Engineer: The target is a ChsH2 C-terminal OB-fold domain-containing protein from unclassified Peptococcaceae, possibly just one domain of it: MECGKKTVPLREELWTASGDQAGLIGSGCTLCGEIFFPKKKSAFCPHCQHEGLQDATLGSRGRITTFTMVHQQPAGGFYKGPVPYAYGVVQLPDGVNVETLFTGCRPDEIRTGLEARLAIEKLYEEDDGTEVLTYKFVPTV

The starting nanobody is: QVQLQESGGGLVQAGGSLRLSCAASGSSISLAWVGWYRQAPGKQREFVAISFLIFEKYAGSVKGRFTISRDNAKNTVYLQMNSLEPEDTAVYYCNVQRADTDYWGQGTQVTVSA

Folding the sequences together gives this model.
């Protein structure tokens, strides 16, 4: 993080404000036990319709179930991170699937089945230099 | 053989609303960059909205009036356009980028009369 730069999260309530101990914020149903990410605004469970959906702090580690490597910047010019990059799905121990970018390793080291840990990093900068942060996952290679 | 088919365009008075749909076939829009672009007569194609994972971003001229959404089960991308202005008149194009492959629809005309 550069000194003097303003930073904001991509979206409120995606992760706990604990620095390197951050956990994702989701929702859990008190009746059926289903877990969702991101956190739902409604108290009604999308799975069973019970009015018992509550905030849940999710784990910060999971396993990679799917990934894709991309060698070109996407259209629109909003992703300005390095290429090649990778994205995919991490399944957390509570059973929820989290769609994510991968970071902290060479993209060619990524394999399904690897453990990955949560990291909070810059996604892009606004024109005024404000850094927009997002969750990402770091594969254990 | 990925195809994108836009629909929902038409003629609407200023202040009105339209909902555009973009049905994808031949490839999933899950884990894809999906977006809407538009091109008015005599102008370059310009960005309108983009969605990837939980990320959404809008052109400044449409922020607060337009909403991009997707239904991965129906393999469809939407653009809800509210408070339409004559300056929104354009052909609207759906874009899907999956991995290193970029797909475009043929466009749907939106015309906003004063």
């Amino acid at each position: 993080m550069e000194c003097g730069k303003k930073t904001v999260p991509l979206r409120e309530e995606l992760w706990t404000a604990s620095g390197d101990q951050a956990g994702l914020i989701g929702s859990g149903c008190t009746l059926c036990g289903e877990i969702f990410f991101p956190k739902k605004k409604s108290a009604f469970c999308p799975h069973c319709q019970h009015e018992g959906l509550q905030d849940a702090t999710l784990g910060s580690r999971g396993r990679i179930t799917t990934f894709t490597m991309v060698h070109q910047q996407p259209a629109g010019g909003f992703y300005k991170g390095p290429v090649p990059y990778a994205y995919g799905v991490v399944q957390l121990p509570d059973g929820v699937n989290v769609e994510t970018l991968f970071t902290g390793c060479r993209p060619d080291e990524i394999r399904t089945g690897l453990e990955a840990r949560l990291a909070i990093e810059k996604l892009y900068e606004e024109d005024d230099g404000t850094e927009v942060l997002t969750y990402k996952f770091v594969p254990t290679v | 053989q990925v195809q994108l088919q836009e629909s929902g365009g038409g003629l609407v008075q200023a202040g009105g609303s339209l909902r555009l749909s973009c049905a994808a076939s031949g490839s999933s829009i899950s884990l894809a960059w999906v977006g809407w672009y538009r091109q008015a007569p005599g102008k370059q194609r310009e960005f309108v909205a983009i969605s990837f994972l939980i990320f959404e971003k809008y052109a400044g001229s449409v922020k607060g009036r337009f909403t991009i959404s997707r239904d991965n089960a129906k393999n469809t991308v939407y653009l809800q356009m509210n408070s339409l202005e004559p300056e929104d008149t354009a052909v609207y194009y759906c874009n899907v980028q999956r991995a290193d492959t970029d797909y475009w629809g043929q466009g749907t005309q939106v015309t906003v009369s004063a």

How does it sit?

Analyst: All structures and outcomes here are computed; no binder has been made or tested. Numbering is sequential along each chain, not an antibody scheme. In CDR1, L31 lies against the target's Y87, V89 and E99. CDR2 stretches from those strands to the target's L10, R11 and F78, while CDR3 meets target residues V70 through A75.

Engineer: What do the binder swaps L31V and F52Y do?

Analyst: They are predicted to destabilize the complex greatly. L31 and CDR2's F52 both rest on the target's Y87, with F52 also touching L101. The variant has no reliable placement, so its contacts are unknown.

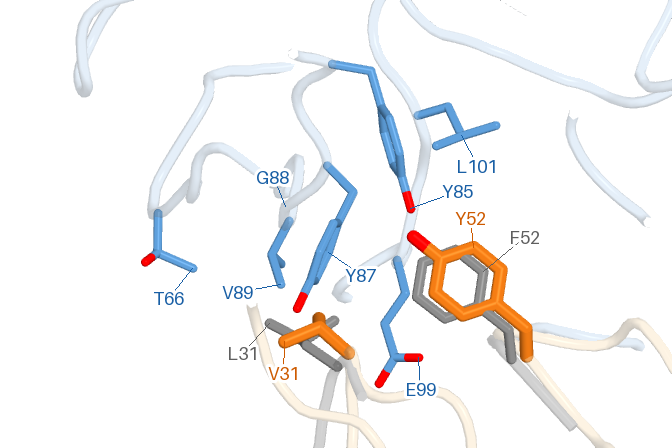
L31V and F52Y near the target's Y87, V89 and L101, with old side chains gray, new ones orange and target residues blue. Only one of the repeated predictions is pictured each time, with dashes for its possible hydrogen bonds; a bond that most other predictions lack is treated as absent in the text.

Engineer: And F52Y with D100F?

Analyst: Again, strong destabilization is predicted, without a dependable structure. D100 in CDR3 hydrogen-bonds to the target's H71 and the backbone of H71 and Q72, which a phenyl ring cannot do.

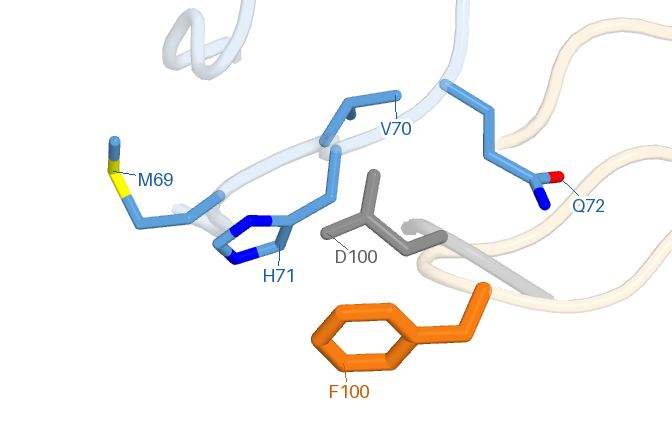
D100F beside the target's V70, H71 and Q72.

Engineer: What about L31S with F52Y?

Analyst: This too is predicted to destabilize the complex sharply, leaving the binding geometry uncertain. Serine gives up leucine's nonpolar bulk. The shared tyrosine hydroxyl may suit the target's L101 surroundings poorly, but F52Y never appears alone.

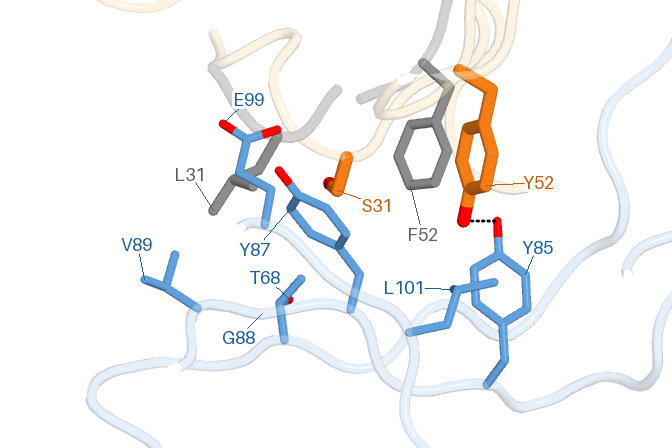
L31S and F52Y near the target's Y87, V89 and L101.

Engineer: How about L31I and D100N?

Analyst: The pair is predicted to destabilize the complex, and no trustworthy arrangement emerges. Isoleucine branches closer to the backbone than leucine, while asparagine drops the charge and replaces an acceptor with a donor. Either could matter.

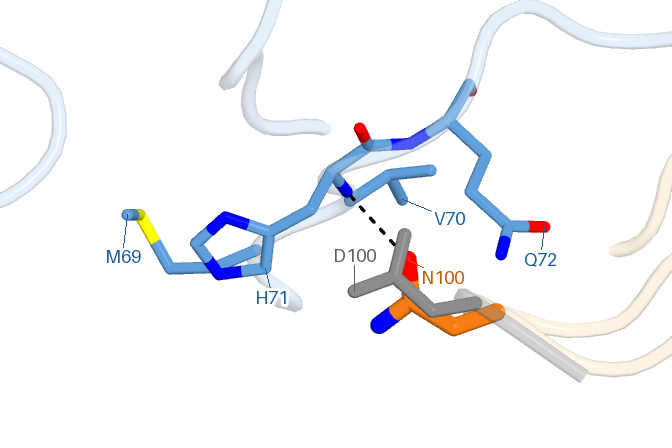
D100N beside the target's V70, H71 and Q72.

Engineer: L31F with I50L?

Analyst: The prediction is a destabilized complex, with no clear docking. I50 in CDR2 originally touches the target's F78. Leucine keeps its size, whereas phenylalanine at 31 brings a rigid ring to the target's strands.

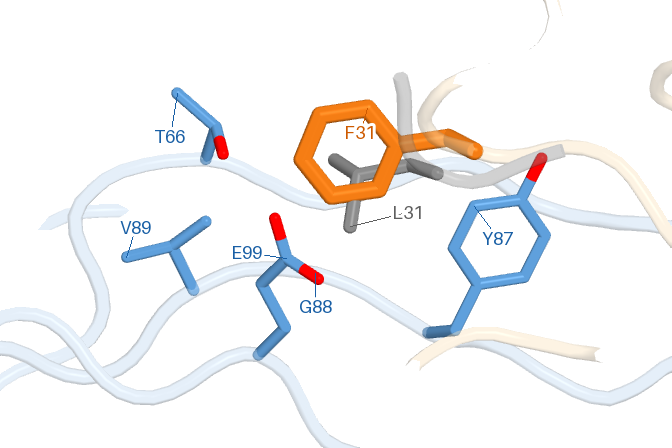
L31F near the target's Y87, V89 and E99.

Engineer: What happens with L53Y and D100N?

Analyst: They are predicted to destabilize the complex. L53 in CDR2 sits against the target's E99 and T100. Tyrosine may fit differently, but the placement is too uncertain to separate its effect from asparagine's.

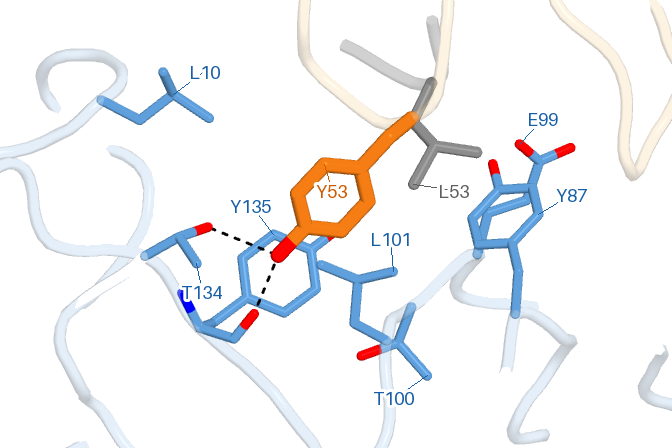
L53Y near the target's E99, T100 and L101.

Engineer: And F52W with Q97M?

Analyst: Destabilization is predicted. W52 keeps the target's Y87 and L101 and adds Y85. In CDR3, M97 keeps the target's P74 and reaches Q73, but loses glutamine's hydrogen bond to the A75 backbone. Framework Y37 also loses its bond to the target's G76 backbone. Extra packing may not repay those losses.

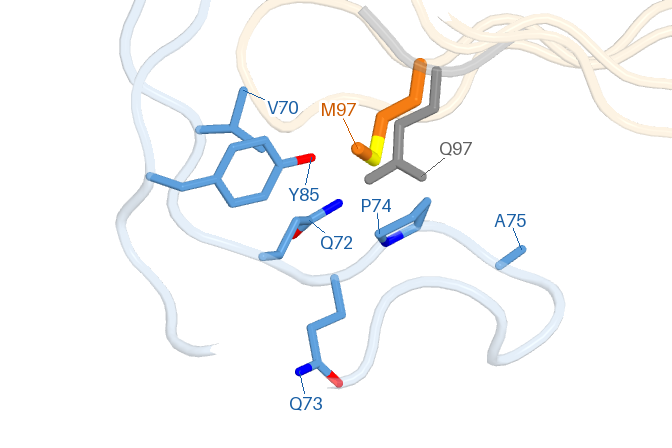
Q97M beside the target's Q73, P74 and A75.

Engineer: What about L53I and D100E?

Analyst: These conservative swaps are predicted to destabilize the complex severely, with no credible placement. Glutamate keeps the charge but may overshoot the target's H71 and Q72; isoleucine changes the shape facing its E99 and T100.

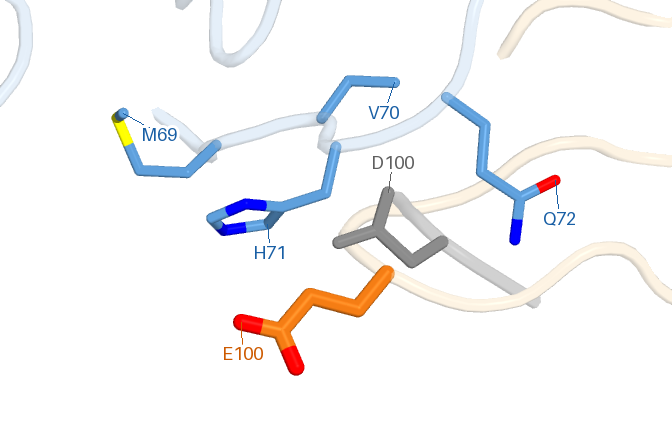
D100E beside the target's V70, H71 and Q72.

Engineer: How does L31M with I50L fare?

Analyst: Predicted stability is essentially unchanged, so the starting design remains the current lead. M31 retains leucine's contacts and adds the target's G88, while L50 still touches its F78. Since I50L is tolerated here, phenylalanine at 31 is the likely problem in the earlier pairing.

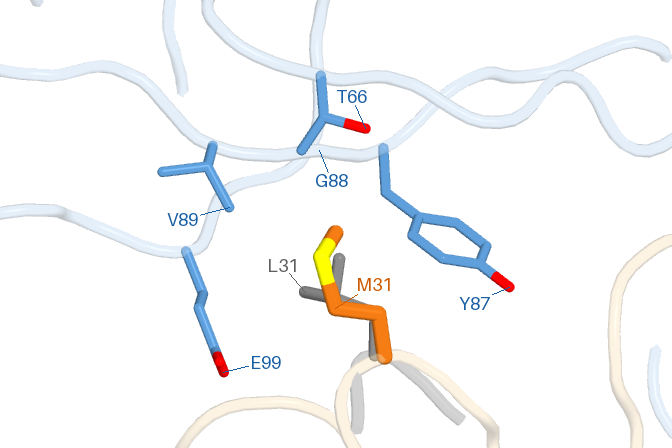
L31M near the target's Y87, G88, V89 and E99.

Engineer: And F52V with K57W?

Analyst: They are predicted to destabilize the complex. The smaller V52 keeps the target's Y87 but loses L101. In CDR2, W57 still touches the target's F78 but forfeits lysine's salt bridge with E126. The binder's L53 gains a contact, but its Y37, F55 and Q97 lose some.

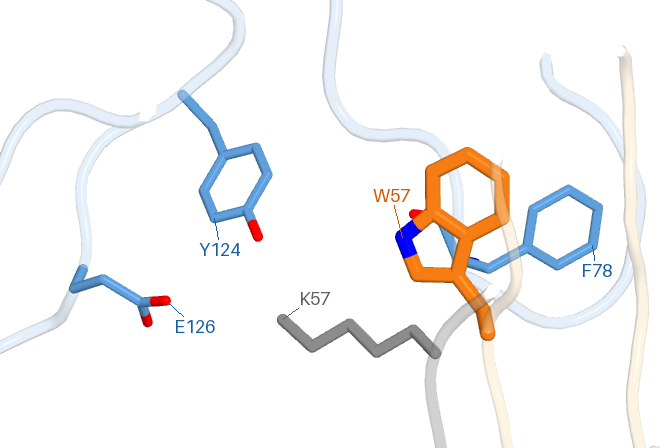
K57W near the target's F78, Y124 and E126.

Engineer: What do I54L and F55M do?

Analyst: They are predicted to stabilize the complex, and this variant becomes the current lead. In CDR2, L54 keeps its backbone hydrogen bond to the target's R11 and its contacts with L14, P38 and Y135, and now also nestles against R11. M55 meets the target's L10, F78 and L123, as phenylalanine did. The binder's E56 gains a salt bridge with R11. The loop may settle better, though neither swap can be credited alone.

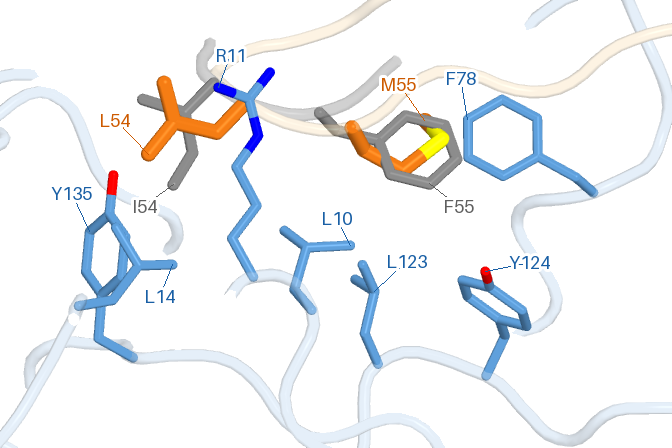
I54L and F55M among the target's L10, R11, F78 and Y135.

Engineer: From there, L53K with R98M?

Analyst: A large destabilization is predicted, and the binder's position is unresolved. Lysine puts a charge where leucine lay against the target's E99 and T100, and a nearby acid guarantees no salt bridge. CDR3's R98 only grazed the target's Y87, so contacts say little about that swap.

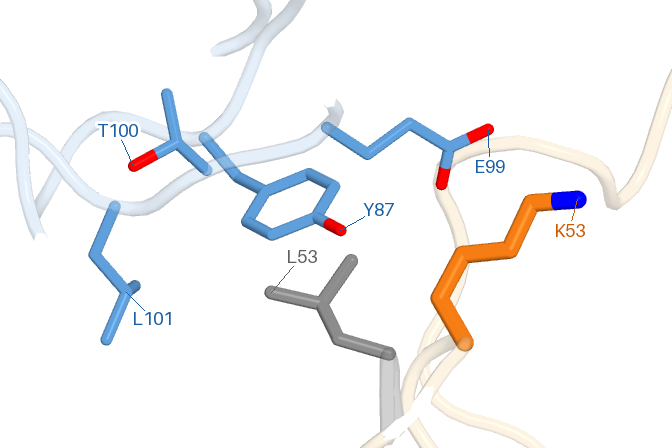
L53K near the target's E99, T100 and L101.

Engineer: What about L31Y and D100Q?

Analyst: The pair is predicted to destabilize the complex heavily. Y31 still touches the target's Y87, V89 and E99, but loses G88 and the backbone hydrogen bond to Y87. Q100 loses aspartate's side-chain bonds, touching the target's H71 and bonding to Q72 through its own backbone. The binder's A99 also loses its backbone bond to Y87. New packing elsewhere apparently cannot compensate.

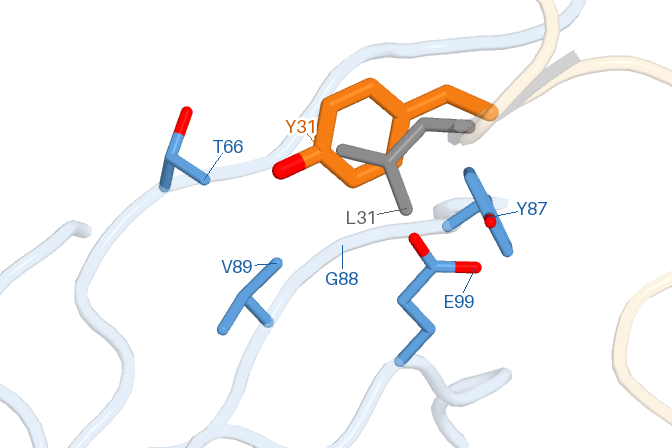
L31Y near the target's Y87, V89 and E99.

Engineer: And S30R with V34L?

Analyst: These CDR1 swaps are predicted to stabilize the complex and join the current lead. S30 only brushed the target's E99; the longer, positive arginine forms a salt bridge with it, a plausible source of the gain. Residue 34 has no steady target contact before or after. The binder's Y37 and D100 gain hydrogen bonds to the target's A75 and Q72, respectively.

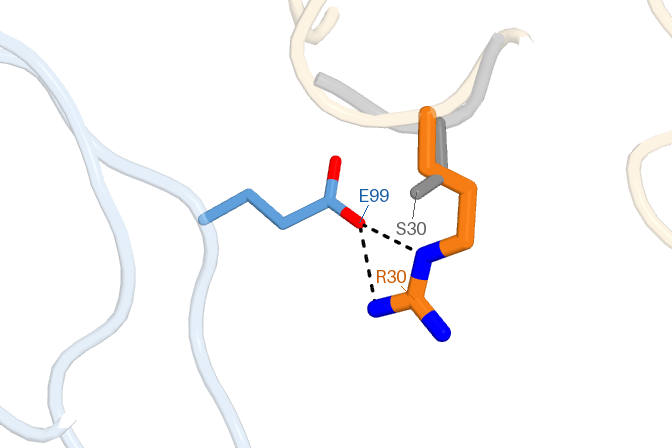
S30R beside the target's E99.

Engineer: How about A99G and D102E?

Analyst: Stabilization of the complex is predicted, so both CDR3 swaps are kept. G99 preserves the backbone hydrogen bond to the target's Y87. E102 skims the target's Q72, as aspartate did, and now A75, while the binder's D100 stops packing against Q72. These contacts do not explain the gain.

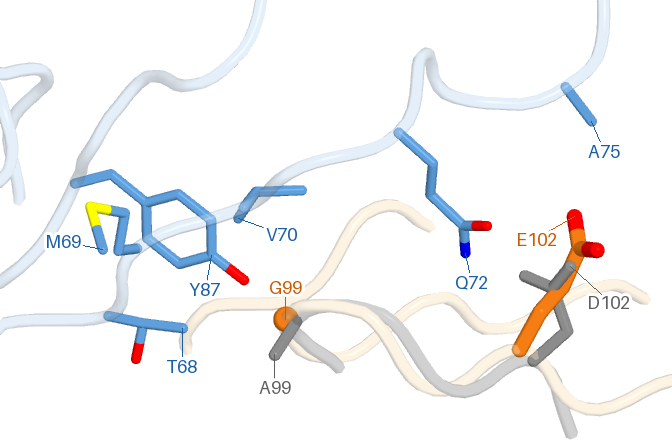
A99G and D102E near the target's Q72, A75 and Y87.

Engineer: Which design is best overall?

Analyst: The one carrying S30R, V34L, I54L, F55M, A99G and D102E. It is predicted to form a far more stable complex than the start, with moderate confidence in the interface: QVQLQESGGGLVQAGGSLRLSCAASGSSIRLAWLGWYRQAPGKQREFVAISFLLMEKYAGSVKGRFTISRDNAKNTVYLQMNSLEPEDTAVYYCNVQRGDTEYWGQGTQVTVSA

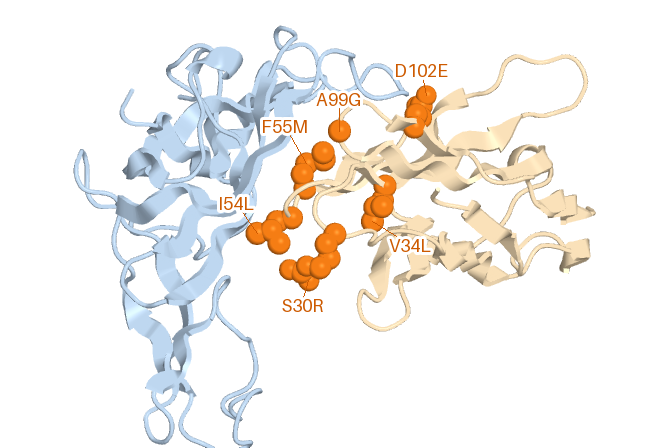
The final complex, with the target pale blue, the binder pale orange and side chains changed from the start as orange spheres.

Engineer: So what does this target want?

Analyst: The predictions favor nonpolar packing on its Y87, V89 and L101 strands, from leucine or methionine at binder position 31, phenylalanine at 52 and leucine at 53. Leucine at 54 and methionine at 55 suit the target's patch around L10, R11 and Y135. The binder's W33 and I50 meet the target's P74 and F78 loop.

They also favor well-placed polar groups: binder R30 and K57 facing the target's E99 and E126, aspartate at 100 bonding to its H71 and Q72, and backbone bonds from 31 and 99 to its Y87.

They disfavor variants with aromatic, beta-branched or small polar residues at 31, or with the replacements tried at 52, 53 and 100, even conservative ones. Because swaps come in pairs, most of these preferences remain inferences.